Mutating a nanobody against 5-methylcytosine-specific restriction enzyme B

The target, from Bacillota and possibly a single domain of the enzyme: MTLTKEFDVWLVSSRNKRYGNTLSASSAYKYSRAINTISEDMIKIGLLERSLYTINSLHDLERGIERIKENEFFISKNSTGHNMYSVALEHYLNFLRDRGYN

The starting nanobody: DVQLVESGGGLVQPGGSLRLSCAASGRTVSSSTMGWFRQAPGKAREFVVAILLSGGTVDAVSLEGRFTISRDNAKNTVYLQINSLRPEDTAVYYCASKDPGALFVKLGAPDFAYWGQGTLVTVSS

A model of the two together, with the target as the first chain:
């Protein structure tokens, strides 16, 4: 849960490099919650053993994003959600990069 | 010092059933994915069945659902139920555990960190 809080704070900060601007608190919350939703979905279908928030390797996340994006359930949900879930994954990847994960 | 100790192997007749046990120490069986593998004489070690951290199970499709894994957290033990035994099921059966830090469901032998010594199952012809 500590990493979830750190991600929330990072998303609203000027350190979010993708957009140049800080996100609103409600938008940041949507993205940090989306990581939980993705994790729960991927555990249910048997792709992940545990939440993406338990990750400690950027390399593992990058591999995981590739596999998640190829999954038909994710593709359908992401499309219905107007890419909110893929954007959340990109933000999470940038967050871990900024914090020096490797 | 994680230890996995299999038991319950032996000589059985075709069509019979057998339950293997894997007693764990140094780690709770619910903290990581647990699996069963087997190695027949002259063959490579092959995946049989696993119980995931989520509680879901995955079995080798070629085994036609004859192999069922279960977990008893109170006894810190994992079981393999083998039904409708065939002579080709003759093998040493191994219990294995993944590292608790594993993120992805990967069920090859190299993905498992801890192994028992194995228990021999012989199905008479």
């Amino acid at each position: 849960m500590t990493l979830t809080k750190e991600f929330d704070v990072w998303l609203v900060s000027s350190r979010n490099k993708r957009y140049g601007n800080t996100l609103s608190a409600s938008s940041a919350y949507k993205y940090s919650r989306a990581i939980n939703t993705i994790s729960e979905d991927m555990i249910k279908i048997g792709l992940l053993e545990r939440s993406l928030y338990t990750i400690n390797s950027l390399h593992d996340l990058e591999r995981g994003i590739e596999r998640i994006k190829e999954n038909e359930f994710f593709i359908s949900k992401n499309s219905t959600g107007h890419n909110m879930y893929s954007v959340a994954l990109e933000h999470y990847l940038n967050f871990l990069r900024d914090r020096g994960y490797n | 010092d994680v230890q996995l100790v299999e038991s319950g192997g032996g000589l059985v007749q075709p069509g019979g059933s057998l339950r293997l046990s894997c007693a764990a120490s140094g780690r709770t069986v619910s903290s990581s994915t647990m699996g069963w593998f087997r190695q027949a004489p002259g063959k490579a070690r092959e995946f049989v069945v696993a119980i995931l951290l989520s509680g879901g199970t995955v079995d080798a499709v070629s085994l036609e659902g004859r192999f069922t894994i279960s977990r008893d957290n109170a006894k810190n033990t994992v079981y393999l139920q083998i039904n409708s035994l065939r002579p080709e099921d003759t093998a040493v059966y191994y219990c294995a555990s993944k590292d608790p830090g594993a993120l992805f469901v990967k069920l090859g032998a190299p993905d498992f960190a801890y192994w028992g010594q194995g228990t021999l199952v012989t199905v008479s012809s």

The site comprised the target's loop from Gly46 to Ser51, nearby Ile55, and flanking helices, one carrying Asp60, Arg63, Gly64 and Arg67. Numbering is sequential along each chain, including the nanobody. All structures and binding outcomes here were computed, and none was tested experimentally.

The nanobody's CDR3 lay along that loop. Its Leu103 and Val105 paired backbone to backbone with the target's Glu49 and Leu47, while Pro100 and Ala102 made backbone hydrogen bonds to the target's Arg50. Glu49 also formed a salt bridge with the binder's Lys98 and a hydrogen bond with Thr33 in CDR1.

Relative to the starting design, Ser54Tyr in CDR2 was predicted to make a poorer binder. The serine had only grazed the target's Ile43, and the tyrosine variant could not be placed reliably. The ring may have been too bulky for this edge of the site.

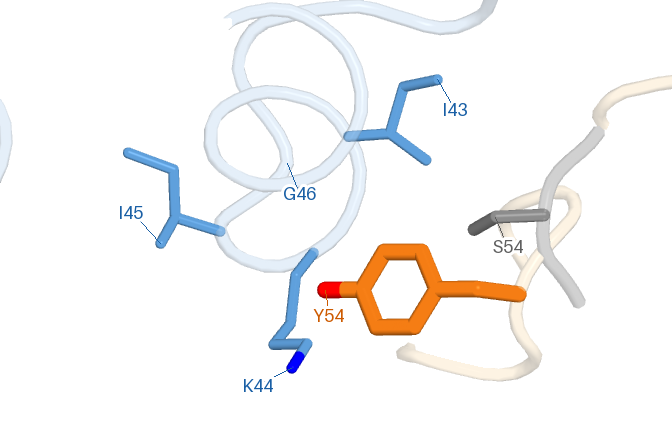
Ser54Tyr near the target's Ile43, Lys44, Ile45 and Gly46, with the old side chain gray, the new one orange and target residues blue. In every panel, a dashed line is a polar contact in that particular model; the text counts only contacts that most of the models share.

After Gly101Tyr and Ala102Trp in CDR3, the binder showed a loss in predicted affinity. Both small residues had sat by the target's Arg50, the alanine bonding to it through its backbone. No dependable pose emerged, perhaps because two aromatic rings crowded this stretch.

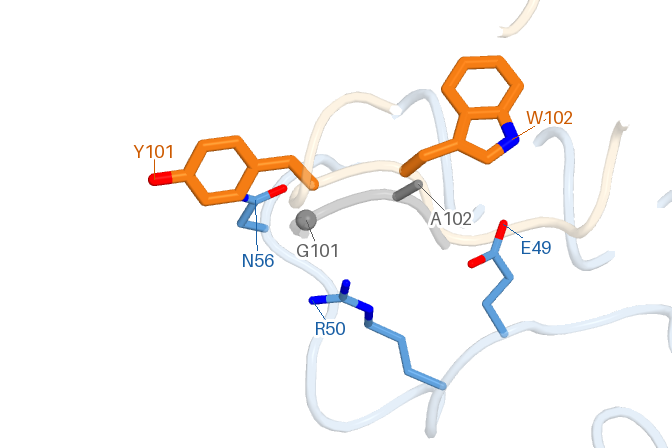
Gly101Tyr and Ala102Trp with the target's Glu49, Arg50 and Asn56.

The binder with Phe104Leu and Lys106Pro, both in CDR3, was expected to bind far less avidly than the starting design. Phe104 had rested against the target's Leu48 and Gly64, and Lys106 had brushed Arg67. The new arrangement was uncertain. Proline restricts the backbone and could have distorted CDR3, but the two mutations could not be judged separately.

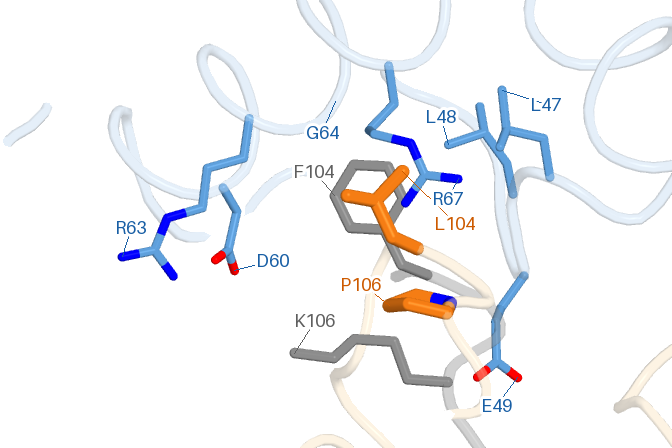
Phe104Leu and Lys106Pro with the target's Leu48, Arg63, Gly64 and Arg67.

The modelled interaction of the Phe104Leu and Val105Ile variant lost strength against the starting design. Besides its backbone pairing, Val105 had fitted against the target from Gly46 through Glu49. So snug a position might not accept an extra carbon, although without a trustworthy pose that remained a guess.

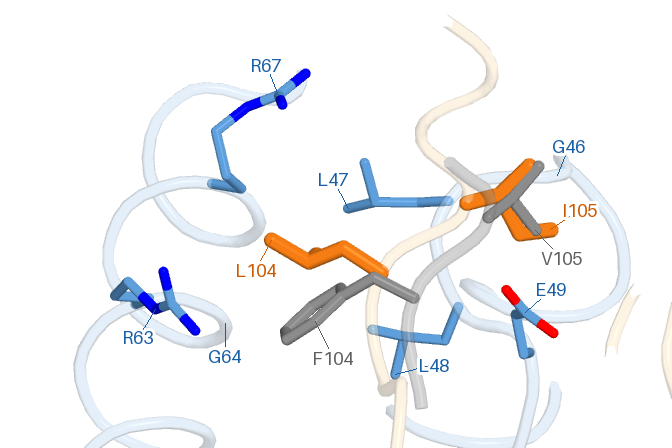
Phe104Leu and Val105Ile with the target's Gly46 to Glu49 and Gly64.

Leu53Trp in CDR2 together with Phe104Tyr made a much poorer binder in the prediction. Leu53 had leaned on the target's Arg50, and Phe104 on Leu48 and Gly64. Added bulk or a buried hydroxyl could have been responsible, but the complex was too poorly defined to tell.

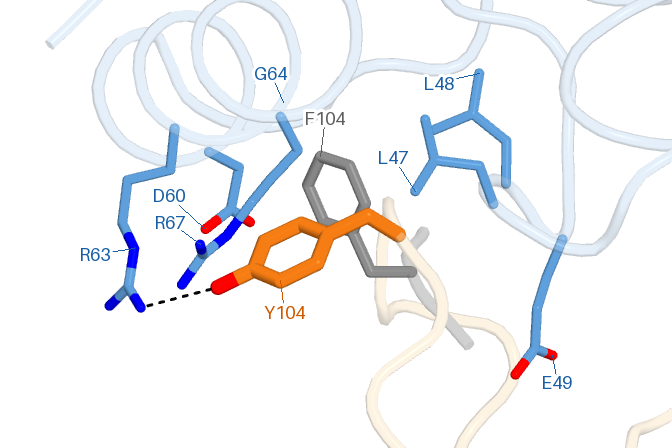
Phe104Tyr with the target's Leu48, Arg63, Gly64 and Arg67.

After Ala102Val alone, computed affinity fell below that of the starting design, and the binder found no convincing placement. Since the alanine had reached the target's Arg50 through its backbone, a branched side chain may have disfavored the conformation that bond needed.

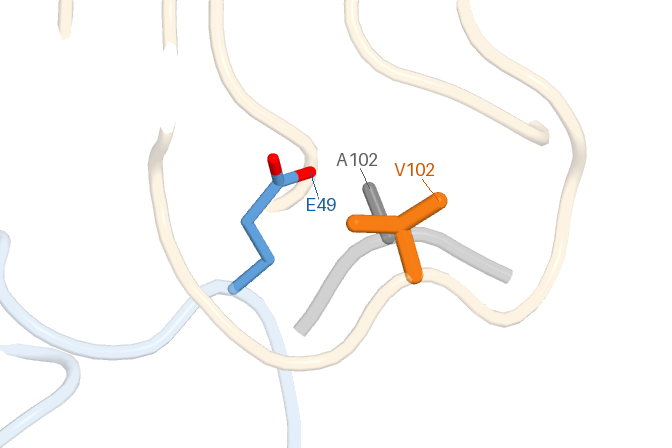
Ala102Val beside the target's Glu49.

With Thr33Arg and Phe104Asp, the nanobody was predicted to bind far less avidly. These mutations replaced a hydrogen-bond partner of the target's Glu49 with a much longer residue and put a carboxylate where a ring had covered Leu48. Burying that charge would probably be costly, though there was no reliable model to inspect.

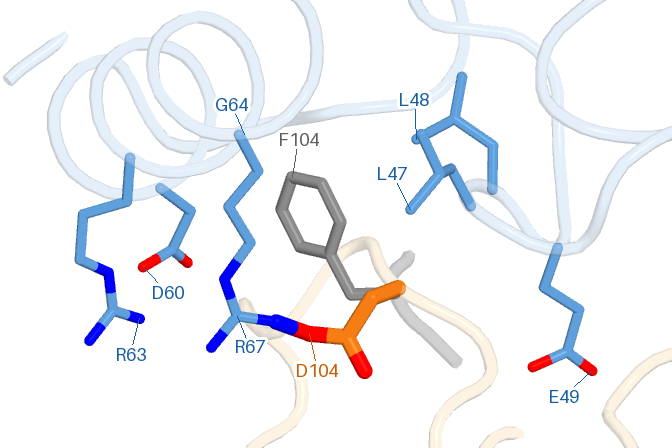
Phe104Asp with the target's Leu48, Asp60, Arg63, Gly64 and Arg67.

The predicted interaction of the Ala102Leu and Leu103Phe variant, again in CDR3, lost a great deal of strength. Leu103 had nestled among the target's Leu48, Arg50 and Ile55. The pose became uncertain, and enlarging two neighbors may have disturbed the backbone bonds that both had made.

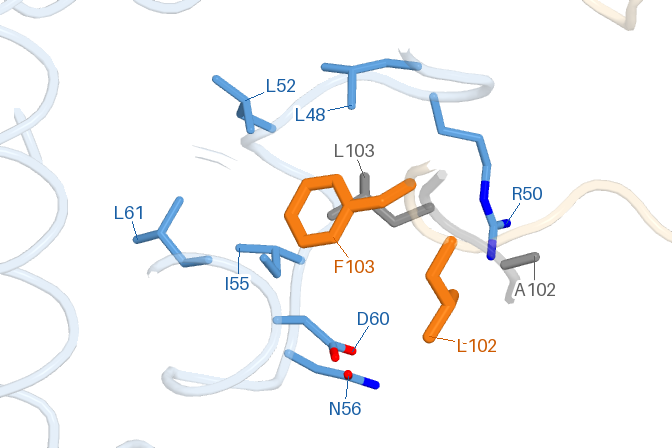
Ala102Leu and Leu103Phe with the target's Leu48, Arg50, Leu52 and Ile55.

Relative to the starting design, Leu53Asp with Leu103Arg gave a far poorer predicted binder, with no well-defined complex. Both leucines had lain against the target's Arg50. An arginine at 103 would face that like charge and the nonpolar Leu48 and Ile55, a plausible but unproven cause.

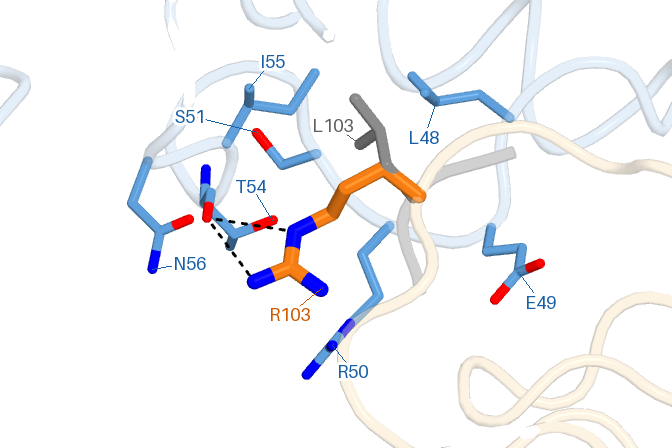
Leu103Arg with the target's Leu48, Glu49, Arg50 and Ile55.

After Gly56Arg in CDR2 and Phe104Leu, the binder showed a gain in predicted affinity. The glycine had made no lasting contact, whereas the arginine just reached the target's Lys44, Ile45 and Gly46. Leu104 lay against the target's Arg67 instead of Leu48 and Gly64, and the binder's Leu103 traded Arg50 for Asp60. Phe104Leu had already appeared in two weaker designs, so its effect evidently depended on its partner or was outweighed by it. Neither mutation was tested alone, and both were carried forward as the best design so far.

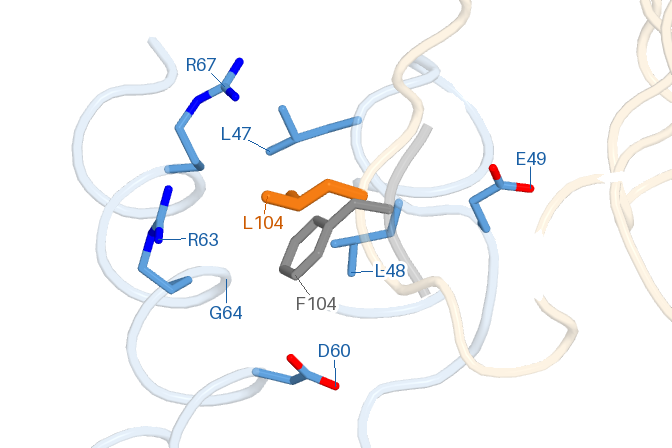
Phe104Leu with the target's Leu48, Asp60, Arg63, Gly64 and Arg67.

The binder with Leu53Tyr and Gly101Asp was expected to bind about as avidly as the best design so far. Tyr53 added the target's Glu49 to its contact with Arg50, and Asp101 hydrogen-bonded to the target's Asn56, but Leu103 lost touch with Asp60. Gains and losses may have cancelled, and neither mutation was kept.

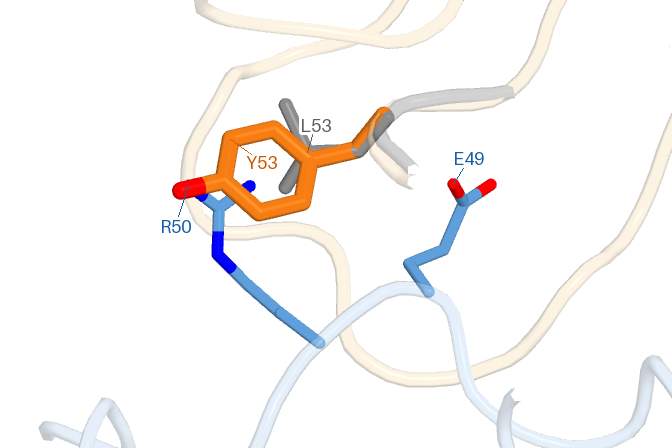
Leu53Tyr with the target's Glu49 and Arg50.

The modelled interaction of the Lys106Glu variant gained strength over the best design so far. The lysine had sat close to the target's Arg63, positive against positive. Glutamate formed salt bridges with Arg63 and Arg67, and the binder's Leu104 also settled against Arg63. Turning repulsion into attraction most likely explained the gain, and this single mutation was carried forward.

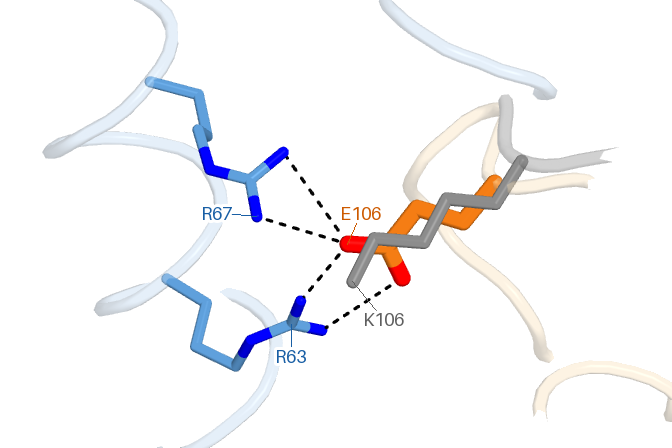
Lys106Glu with the target's Arg63 and Arg67.

Relative to that design, Ala102Lys with Glu106Met made a poorer predicted binder. Methionine gave up the salt bridges and found no stable partner. Lys102 only skimmed the target's Glu49, Arg50 and Asp60, and the backbone bonds from binder positions 100 and 102 to Arg50 disappeared. New packing, of Leu53 on the target's Glu49 and Leu104 on its Leu47, apparently did not compensate.

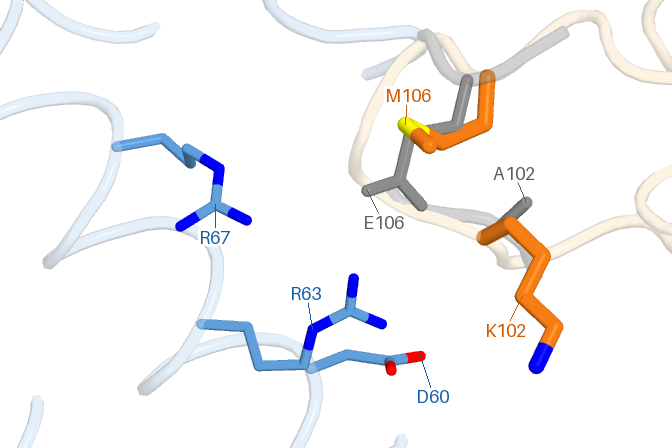
Ala102Lys and Glu106Met with the target's Asp60, Arg63 and Arg67.

After Ser31Asp in CDR1, predicted affinity stayed about level with the best design so far. Serine and aspartate alike hardly reached the target's Arg50, so the charge was probably too remote to help. The serine was retained.

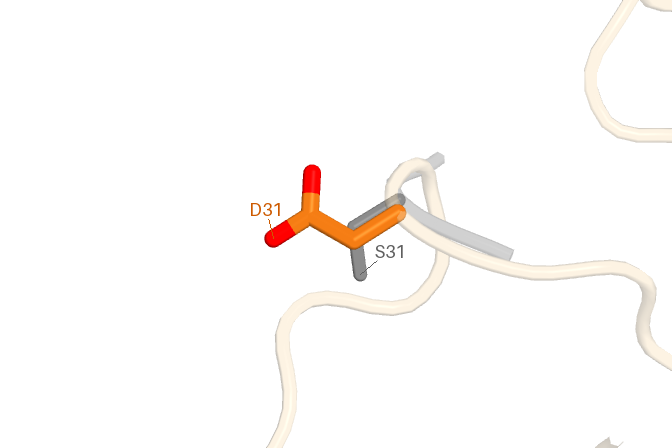
Ser31Asp, with no target residue near enough to be drawn.

The binder carrying Gly101Ser and Glu106Gly was expected to bind much less avidly than the best design so far. Ser101 kept a glancing contact with the target's Arg50 and lost an equally faint one with Asp60, while Gly106 offered nothing to Arg63 or Arg67. The missing salt bridges were the likelier cause, perhaps compounded by a more flexible backbone.

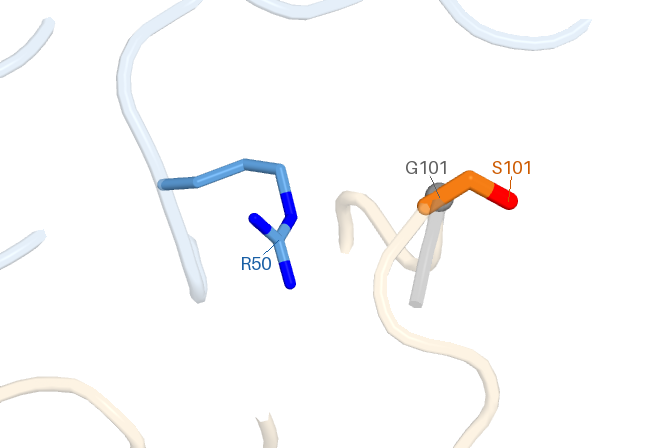
Gly101Ser beside the target's Arg50.

The computed interaction of the variant with Lys98Arg and Gly101Ser, both in CDR3, gained strength over the best design so far. Arg98 preserved the salt bridge to the target's Glu49, and Ser101 again only brushed Arg50. Arginine may engage a carboxylate with better geometry, but the contacts did not explain the gain or assign it to either mutation. Both were kept.

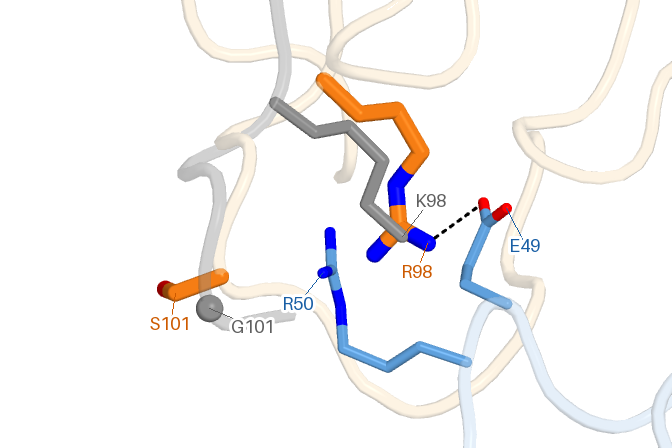
Lys98Arg and Gly101Ser with the target's Glu49 and Arg50.

This was the best design overall, combining Gly56Arg, Lys98Arg, Gly101Ser, Phe104Leu and Lys106Glu. It had a confidently modelled interface and was predicted to bind far better than the starting nanobody.

Its sequence: DVQLVESGGGLVQPGGSLRLSCAASGRTVSSSTMGWFRQAPGKAREFVVAILLSGRTVDAVSLEGRFTISRDNAKNTVYLQINSLRPEDTAVYYCASRDPSALLVELGAPDFAYWGQGTLVTVSS

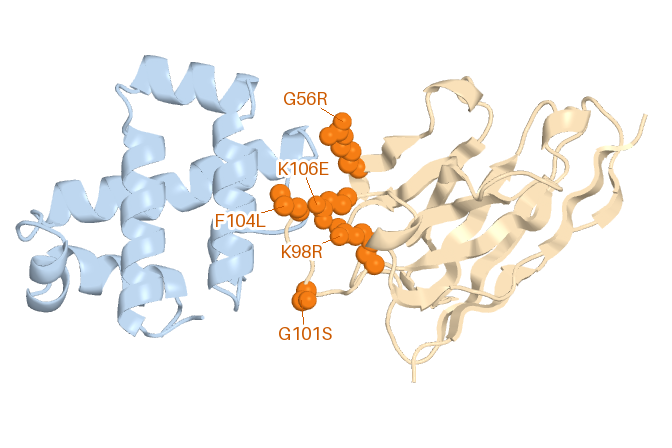
The final complex, with the target pale blue, the binder pale orange and the side chains that differ from the start as orange spheres.

For this target, the predictions favor a CDR3 that keeps its backbone bonds to the target's Leu47, Glu49 and Arg50 and presents medium-sized aliphatic side chains. In the final model, the binder's Leu103 lay against Leu48, Leu52, Ile55 and Asp60, its Leu104 against Arg63, Gly64 and Arg67, and its Val105 against Gly46 through Glu49. They also favor complementary charges on either side: most clearly glutamate at binder position 106 for the target's Arg63 and Arg67, and a basic residue at 98, supported by Thr33, for its Glu49. In CDR2, Leu53 covered the target's Arg50 and Arg56 hydrogen-bonded to the backbone of its Ile45, though their individual worth was not established.

The predictions argue against tyrosine at binder position 54, anything larger than alanine at 102, and losing the acid at 106. Aromatic or charged replacements at 103 and 104 also look worth avoiding, although they were only ever tried alongside other mutations.